# Substitutions in a nanobody modelled against the designed protein 2DS25.1

Target, the computationally designed protein 2DS25.1: DEEEIQKAIEELLRKGVSEEEAAIIIVQRFNVAVVVVVQDERQAKHISEYIRRYIPEADVILFANIVVIKVETHELRKRVWEAAQKAY

Starting nanobody (VHH): EVQLVESGGGLVQPGGSLRLSCAASGRGVTLLQMAWFRQAPGQEREFVAGIDLLLGNTLYADSVRGRFTNSRDNSKNTLYLQMNSLRAEDTAVYYCAATNFWDIDSLGPRPLYLYWGQGTLVTVSS

Folding the sequences together gives this model.
């Protein structure tokens, strides 16, 4: 659930957890499919918008320069990986 | 720009050991997966060992499992390859590779390693 993941990230950051450490916790807790770290927030937003458009089933969370993408099936995981590479 | 610099290569006798290092530097990109590849003269580059910098999982090629160990320092800036029980067939140029993408299924010989070092030569010879 995108909203649940976003809330967890915000709580971790509020408690002073670094963005990198937060990503590790989120990957472990929510069984995240793909993480991409880019140079800046504009690039992260671009990838996020691309994934949402072409794979609306994906939960896409953007914080700072990190894009976290979760999907429910292995087939969607492959599509997300390919789409993120194309958007990069 | 991310730069990867390998070191630690050299000449060693069969059965010996070497430890390779890959120092990552540069700004603007956080690396999430790293790997070692090697290439002997006249052969294609082959996967040796990979490490997931996000979760710490490792994967090894069958030819090196039990002899080579991938590890990293706590700063996550340096990847090591401890090579034990070296054999003549381990002679190759060893390359460090890295990416800022993480995928639960992608640790290994996947082709999307975006950054590559220049290589360090390991020669196993009597």
């Amino acid at each position: 659930d995108e909203e649940e993941i976003q809330k967890a990230i915000e709580e971790l950051l509020r408690k002073g957890v670094s963005e990198e450490e937060a990503a590790i916790i989120i990957v472990q807790r929510f069984n995240v499919a793909v993480v991409v770290v880019v140079q800046d927030e504009r690039q992260a937003k671009h990838i996020s918008e691309y994934i949402r458009r072409y794979i609306p089933e994906a939960d896409v969370i953007l914080f700072a320069n990190i894009v976290v993408i979760k999907v429910e099936t292995h087939e969607l995981r492959k599509r997300v990986w390919e789409a993120a590479q194309k958007a990069y | 720009e991310v730069q990867l610099v390998e070191s630690g290569g050299g000449l060693v006798q069969p059965g010996g050991s070497l430890r390779l290092s890959c120092a990552a530097s540069g700004r603007g990109v956080t690396l999430l997966q790293m790997a070692w590849f090697r290439q002997a003269p006249g052969q294609e580059r082959e996967f040796v060992a990979g490490i997931d910098l996000l979760l710490g999982n490792t994967l090894y090629a069958d030819s090196v499992r039990g002899r080579f160990t991938n590890s990293r320092d706590n700063s996550k800036n340096t990847l090591y390859l401890q090579m034990n029980s070296l054999r003549a067939e381990d002679t190759a140029v060893y390359y460090c590779a890295a990416t800022n993408f993480w995928d639960i299924d992608s640790l290994g010989p996947r082709p999307l390693y975006l950054y590559w070092g220049q290589g360090t030569l390991v020669t196993v010879s009597s």

The site centred on a target strand running from Ala33 to Val37. It was flanked by a helix bearing Glu20, Ile24, Val27 and Gln28, and by another bearing His74, Arg77, Lys78, Trp81, Ala84 and Gln85, with Tyr88 just beyond. In the starting design, the nanobody's CDR3 paired with the strand through backbone hydrogen bonds and reached the second helix, CDR1 lay against the strand, and CDR2 met the first helix.

All structures and effects on binding were computed with a model, not measured. Residues are numbered sequentially along each chain, not by an antibody scheme. Each candidate was made from the incumbent, the best design at that point, and compared with it.

## Thr30Arg and Ile104Val

Thr30Arg with Ile104Val gave higher predicted affinity, and the candidate became the incumbent. In CDR1, Arg30 kept the threonine's contact with target Val37 and added a salt bridge to Glu20. In CDR3, Val104 preserved the backbone hydrogen bond to target Ala33 and the contact with Arg77, while nearby Trp102 gained a contact with target Val32. The new charge pair was the likeliest source of the gain, although it was not tested alone.

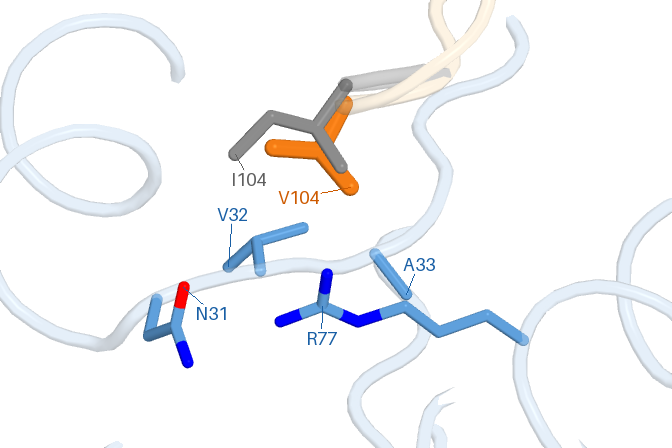
Ile104Val near target Val32, Ala33 and Arg77, with the old side chain gray, the new one orange and target residues blue. Only one of the repeated predictions is pictured each time, with dashes for its possible hydrogen bonds; the text goes by what most predictions agree on, which may be fewer bonds.

## Arg30Asn and Leu112Phe

Arg30Asn with Leu112Phe was predicted to be deleterious and was not kept. The short, neutral asparagine still touched target Val37 but no longer reached Glu20. Phe112 in CDR3 met target Trp81 and Gln85 just as leucine had, so the lost salt bridge was the more probable cause.

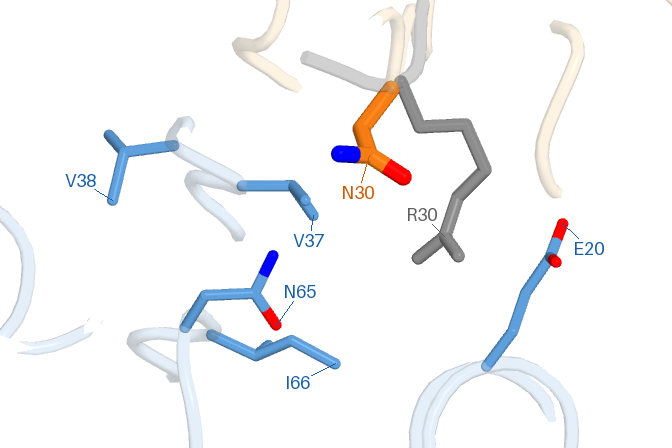
Arg30Asn beside target Glu20, Val37 and Val38.

## Leu55Phe and Leu114Glu

Predicted affinity was far lower with Leu55Phe and Leu114Glu, and the incumbent stood. The candidate could not be placed reliably, leaving only the old contacts as a guide. Leu55 in CDR2 had rested against target Val27 and Gln28, and Leu114 in CDR3 against Tyr88. A bulkier ring may have crowded the helix, or a carboxylate may have been a poor partner for the tyrosine ring.

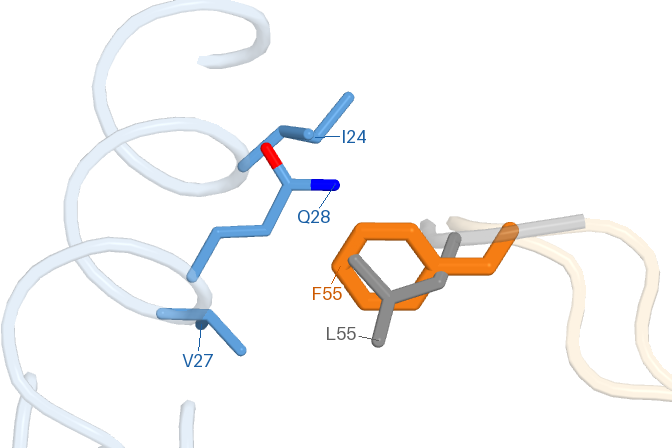
Leu55Phe with target Ile24, Val27 and Gln28.

## Asn100Phe and Leu114Phe

Asn100Phe and Leu114Phe together were expected to hurt severely and were discarded. Binder Asn100 had hydrogen-bonded to the backbone of target Val37 and to Tyr88, which Leu114 also touched. No dependable complex emerged. Phenylalanine cannot reproduce an amide's hydrogen bonds, and two added rings may also have overfilled the space around Tyr88.

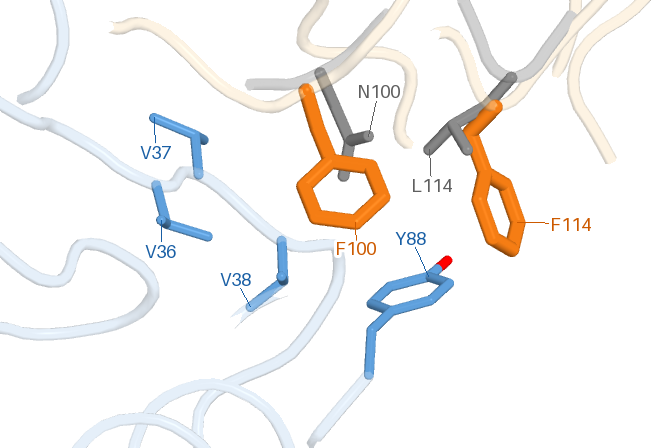
Asn100Phe and Leu114Phe near target Val36 to Val38 and Tyr88.

## Leu53Met, Asn57Arg and Phe101Ile

The candidate carrying Leu53Met, Asn57Arg and Phe101Ile had much lower predicted affinity and was dropped. Binder Phe101 had sat between strand and helix, among target Val36, Ala84, Gln85 and Tyr88, whereas neither CDR2 residue had made a consistent contact. With the new binding mode uncertain, a change in this packing could not be distinguished from an indirect effect on CDR2.

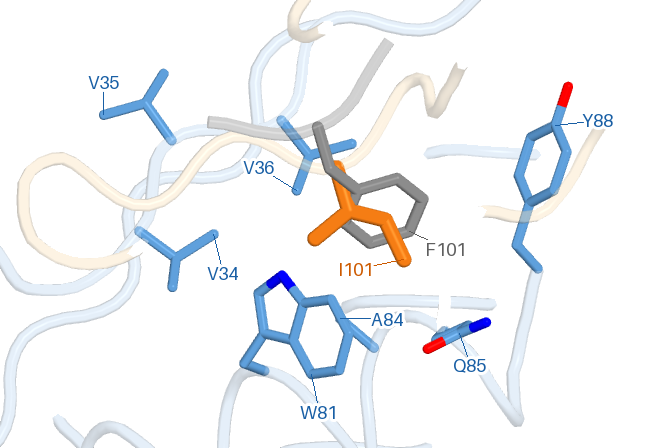
Phe101Ile among target Val36, Trp81, Ala84, Gln85 and Tyr88.

## Gly28His and Phe101Tyr

Gly28His with Phe101Tyr was predicted to be strongly deleterious, so the incumbent remained. Gly28 in CDR1 had only grazed target Val38 and Gln39, and the new contacts were unresolved. Histidine may have restricted a loop conformation open to glycine, or the tyrosine hydroxyl may have fitted poorly near the nonpolar target residues Val36 and Ala84.

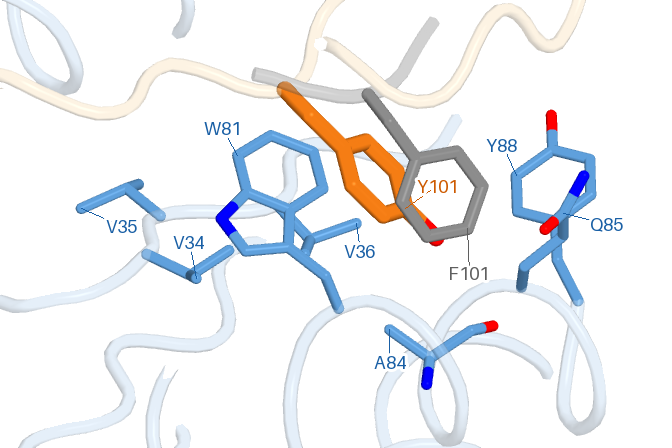
Phe101Tyr with target Val36, Trp81, Ala84, Gln85 and Tyr88.

## Leu53Gly and Thr58Ile

Leu53Gly and Thr58Ile lowered predicted affinity sharply, and the candidate was set aside. Neither CDR2 position had steadily touched the target and no trustworthy complex was obtained, so contacts did not explain the result. Removing the leucine side chain may have loosened the loop that presented Leu54 and Leu55.

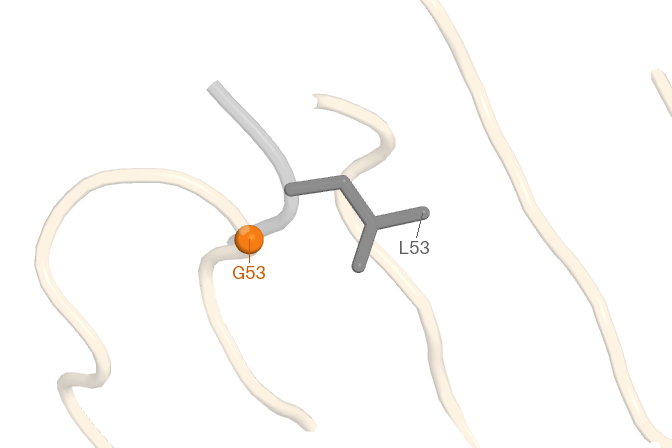
Leu53Gly, with no target residue near enough to be drawn.

## Leu32Ile and Leu112Phe

Leu32Ile combined with Leu112Phe was expected to hurt greatly and was rejected. Leu32 in CDR1 had covered target Val35 and Val37, and Leu112 had met Trp81 and Gln85. The model could not settle on a placement, although it had for the earlier Phe112 candidate. This pointed tentatively to Ile32, whose branch next to the backbone may have fitted the strand poorly.

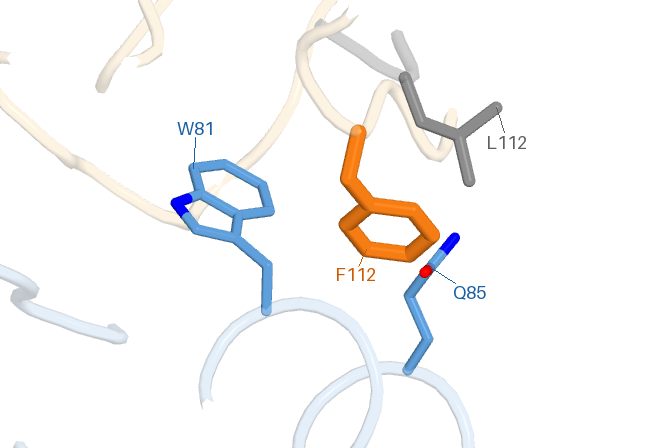
Leu112Phe beside target Trp81 and Gln85.

## Leu32Pro and Leu114Pro

With Leu32Pro and Leu114Pro, predicted affinity was far lower, and neither was retained. The leucines had supplied hydrophobic contact with the target strand and Tyr88, respectively. Proline has less reach, lacks a backbone NH and constrains the chain, so it plausibly disturbed both packing and loop shape, though no reliable structure was available to show this.

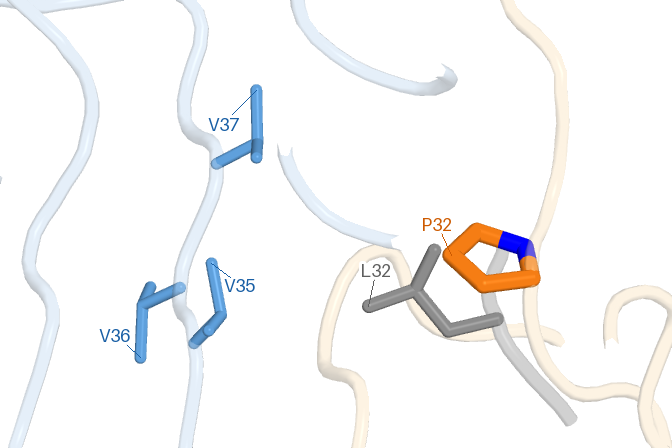
Leu32Pro next to target Val35, Val36 and Val37.

## Val29Leu, Leu54Asp and Asp105Ile

Val29Leu, Leu54Asp and Asp105Ile were jointly predicted to be highly deleterious and were not adopted. Binder Val29 had touched target Gln39, Leu54 had lain against Ile24 and Val27, and Asp105 had formed a hydrogen bond with His74 and a salt bridge with Arg77. The new arrangement was uncertain, but two mismatches seemed likely: a charge facing a hydrophobic patch, and a hydrocarbon facing polar, basic partners.

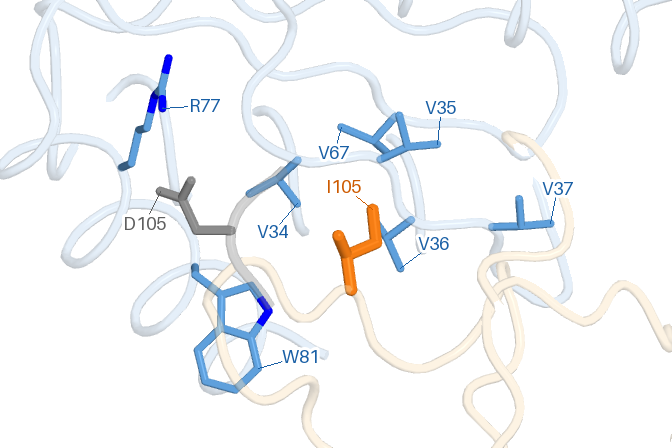
Asp105Ile, shown with target Val34 to Val37, Arg77 and Trp81.

## Phe101Val and Asp103Ala

Phe101Val with Asp103Ala gave much lower predicted affinity, leaving the incumbent in place. Both shortened CDR3 side chains, one lodged between target Val36 and the Ala84 helix, the other resting on Trp81. Lost packing was a reasonable inference, although the candidate's own contacts could not be established.

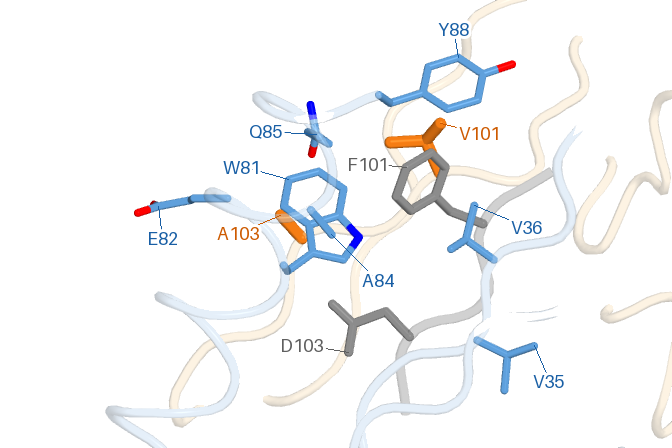
Phe101Val and Asp103Ala with target Val36, Trp81, Ala84, Gln85 and Tyr88.

## Asp103Trp and Asp105Ala

Asp103Trp and Asp105Ala were expected to hurt substantially and were discarded. The aspartates had faced the target helix, Asp103 at Trp81 and Asp105 at His74 and Arg77. No credible placement was found. Alanine could not maintain the salt bridge, and the large indole may have lacked room beside Trp81.

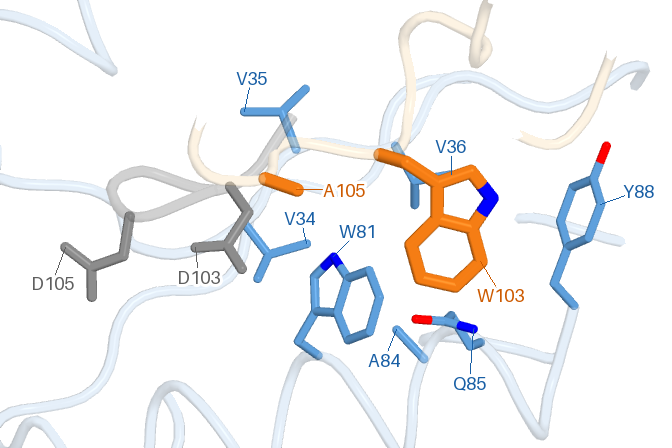
Asp103Trp and Asp105Ala with target Val34 to Val36, Trp81 and Gln85.

## Val29Thr, Leu55Thr and Phe101Met

Predicted affinity fell steeply with Val29Thr, Leu55Thr and Phe101Met, and the incumbent was unchanged. The threonines introduced hydroxyls where nonpolar side chains had met target Gln39 (Val29) and Val27 and Gln28 (Leu55), while flexible methionine replaced the ring beside target Val36. Any of these could have weakened packing, and the complex was too uncertain to separate them.

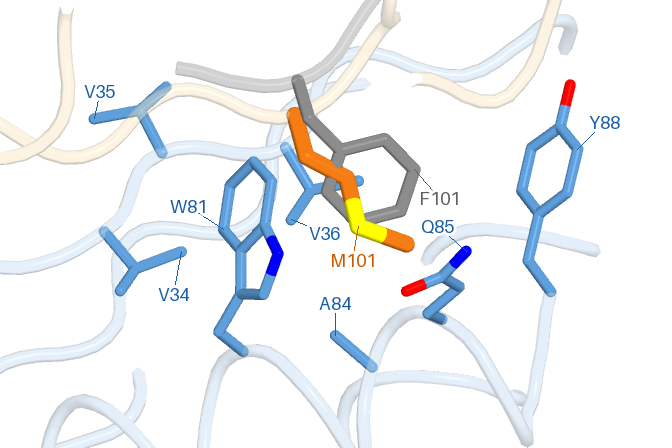
Phe101Met among target Val36, Trp81, Ala84, Gln85 and Tyr88.

## Pro109Asp and Pro111Gly

Pro109Asp with Pro111Gly was predicted to be strongly beneficial, and both were carried forward. These CDR3 prolines had made little or no target contact. Gly111 now formed a backbone hydrogen bond to target Gln85, while Asp109 only brushed Trp81. Binder Asp103 gained a salt bridge to target Arg77 and a hydrogen bond to Trp81, although Trp102 lost its contact with Val32 and Leu112 its packing against Gln85. Removing the prolines probably freed the loop to settle against the helix.

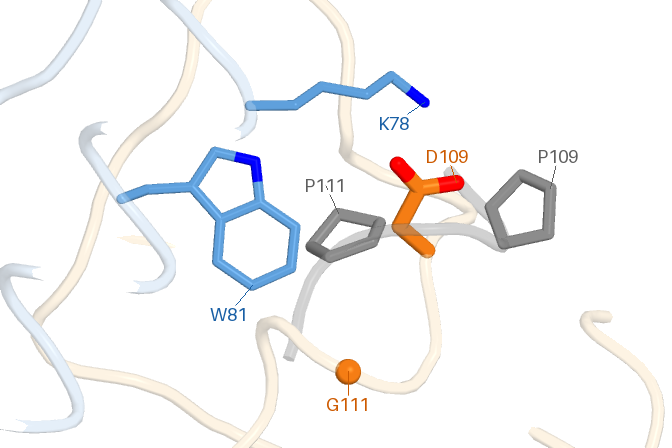
Pro111Gly and Pro109Asp near target Lys78 and Trp81.

## Gln33Ser, Thr58Ile and Asp105Glu

Gln33Ser, Thr58Ile and Asp105Glu were together expected to help, and the candidate replaced the incumbent. Binder positions 33 and 58 had no consistent target contact before or after. In the proline-free loop, Asp105 had only skimmed target His74 and Arg77. The longer glutamate lay against both and restored the hydrogen bond and salt bridge. Binder Ser106 also gained a hydrogen bond to target Trp81 and Leu32 reached Val36, while Val104 lost its hold on Ala33 and Arg77. Glutamate's reach was a plausible explanation, but was not isolated.

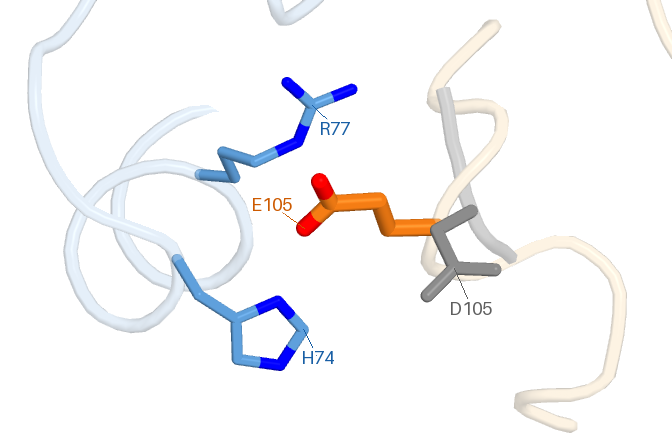
Asp105Glu beside target His74 and Arg77.

## Arg30Tyr and Glu105Tyr

Arg30Tyr and Glu105Tyr gave far lower predicted affinity and were not kept. Tyr30 still touched target Glu20 and Val37 and hydrogen-bonded to the former. Tyr105 still lay against target His74 and Arg77, without the hydrogen bond. Neither could form a salt bridge, suggesting that charge complementarity mattered more here than covering the same surface.

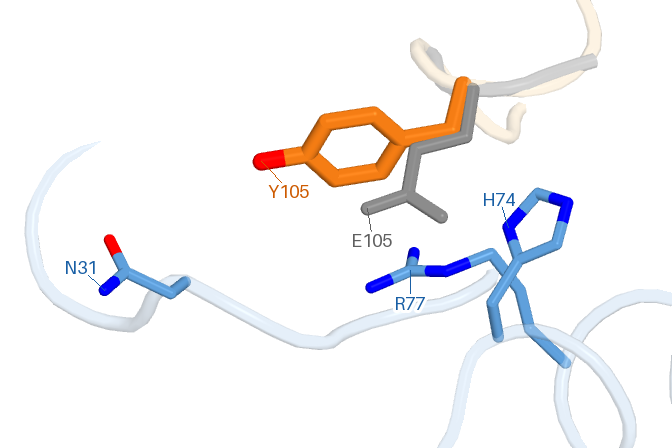
Glu105Tyr with target Asn31, His74 and Arg77.

## Val29Thr and Leu112Glu

Val29Thr with Leu112Glu was predicted to be markedly deleterious, and the incumbent held. Binder Val29 had fitted against target Val38 and Gln39, whereas threonine made only glancing contacts. Glu112 hydrogen-bonded to target Trp81 but lost the backbone bond to Gln85, and binder Asp103 and Ser106 lost their own hydrogen bonds to Trp81. The new carboxylate may have competed for the indole NH, compounding looser CDR1 packing.

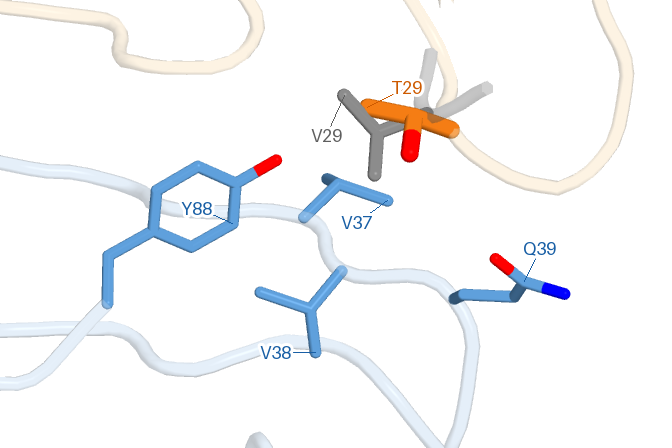
Val29Thr near target Val37, Val38, Gln39 and Tyr88.

## Phe101Ile, Glu105Asp and Ser106Gly

Phe101Ile, Glu105Asp and Ser106Gly were predicted to be roughly neutral and were not adopted. Ile101 kept target Val36 and Gln85 and exchanged Ala84 and Tyr88 for Trp81. Asp105 and Gly106 retained only faint contact with target Arg77 and Trp81, respectively. Gains elsewhere may have compensated: binder Val104 recovered its backbone bond to target Ala33, Val29 reached Tyr88, and Leu55 reached Ile24. An aromatic ring at 101 was thus dispensable in this background.

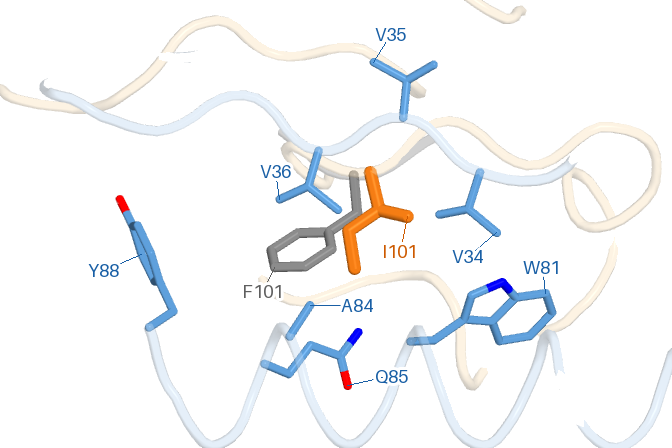
Phe101Ile with target Val36, Trp81, Ala84, Gln85 and Tyr88.

## The final design and what the target favored

The best design was the candidate that introduced Gln33Ser, Thr58Ile and Asp105Glu, having inherited Thr30Arg, Ile104Val, Pro109Asp and Pro111Gly. Its predicted affinity was far higher than that of the starting nanobody, and its interface was modelled with confidence.

Final nanobody: EVQLVESGGGLVQPGGSLRLSCAASGRGVRLLSMAWFRQAPGQEREFVAGIDLLLGNILYADSVRGRFTNSRDNSKNTLYLQMNSLRAEDTAVYYCAATNFWDVESLGDRGLYLYWGQGTLVTVSS

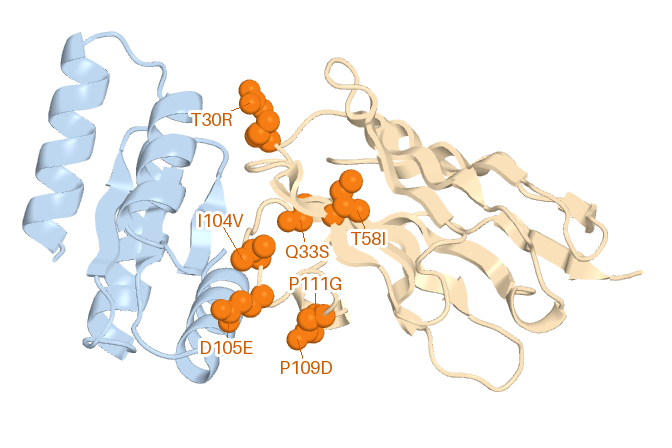
The final complex, with the target pale blue, the binder pale orange and side chains that differ from the start as orange spheres.

The predictions favored a binder that paired with the target strand, through backbone hydrogen bonds from Asn100 to Val37 and from Trp102 to Val35, and surrounded that pairing with hydrophobic side chains. Binder Val29 and Leu32 covered the strand and the loop after it, Leu54 and Leu55 met the first helix, and Phe101, Leu112 and Leu114 covered the surface from Trp81 to Tyr88.

Around this core they favored complementary charges: binder Arg30 for target Glu20, Asp103 and Glu105 for Arg77, and Asp109, which formed a salt bridge with Lys78 in the final model. They also favored a CDR3 without its prolines, hydrogen-bonded to target Trp81 and Gln85.

Because substitutions always came in groups, the cautions for single positions remained inferences. The predictions disfavored candidates that removed the charge at binder position 30 or 105, put polar residues or proline in place of the hydrophobic contacts, or introduced large rings at 100 or 103. Even conservative changes to the core mostly accompanied large predicted losses, although isoleucine at 101 was tolerated in one candidate with the remodelled CDR3.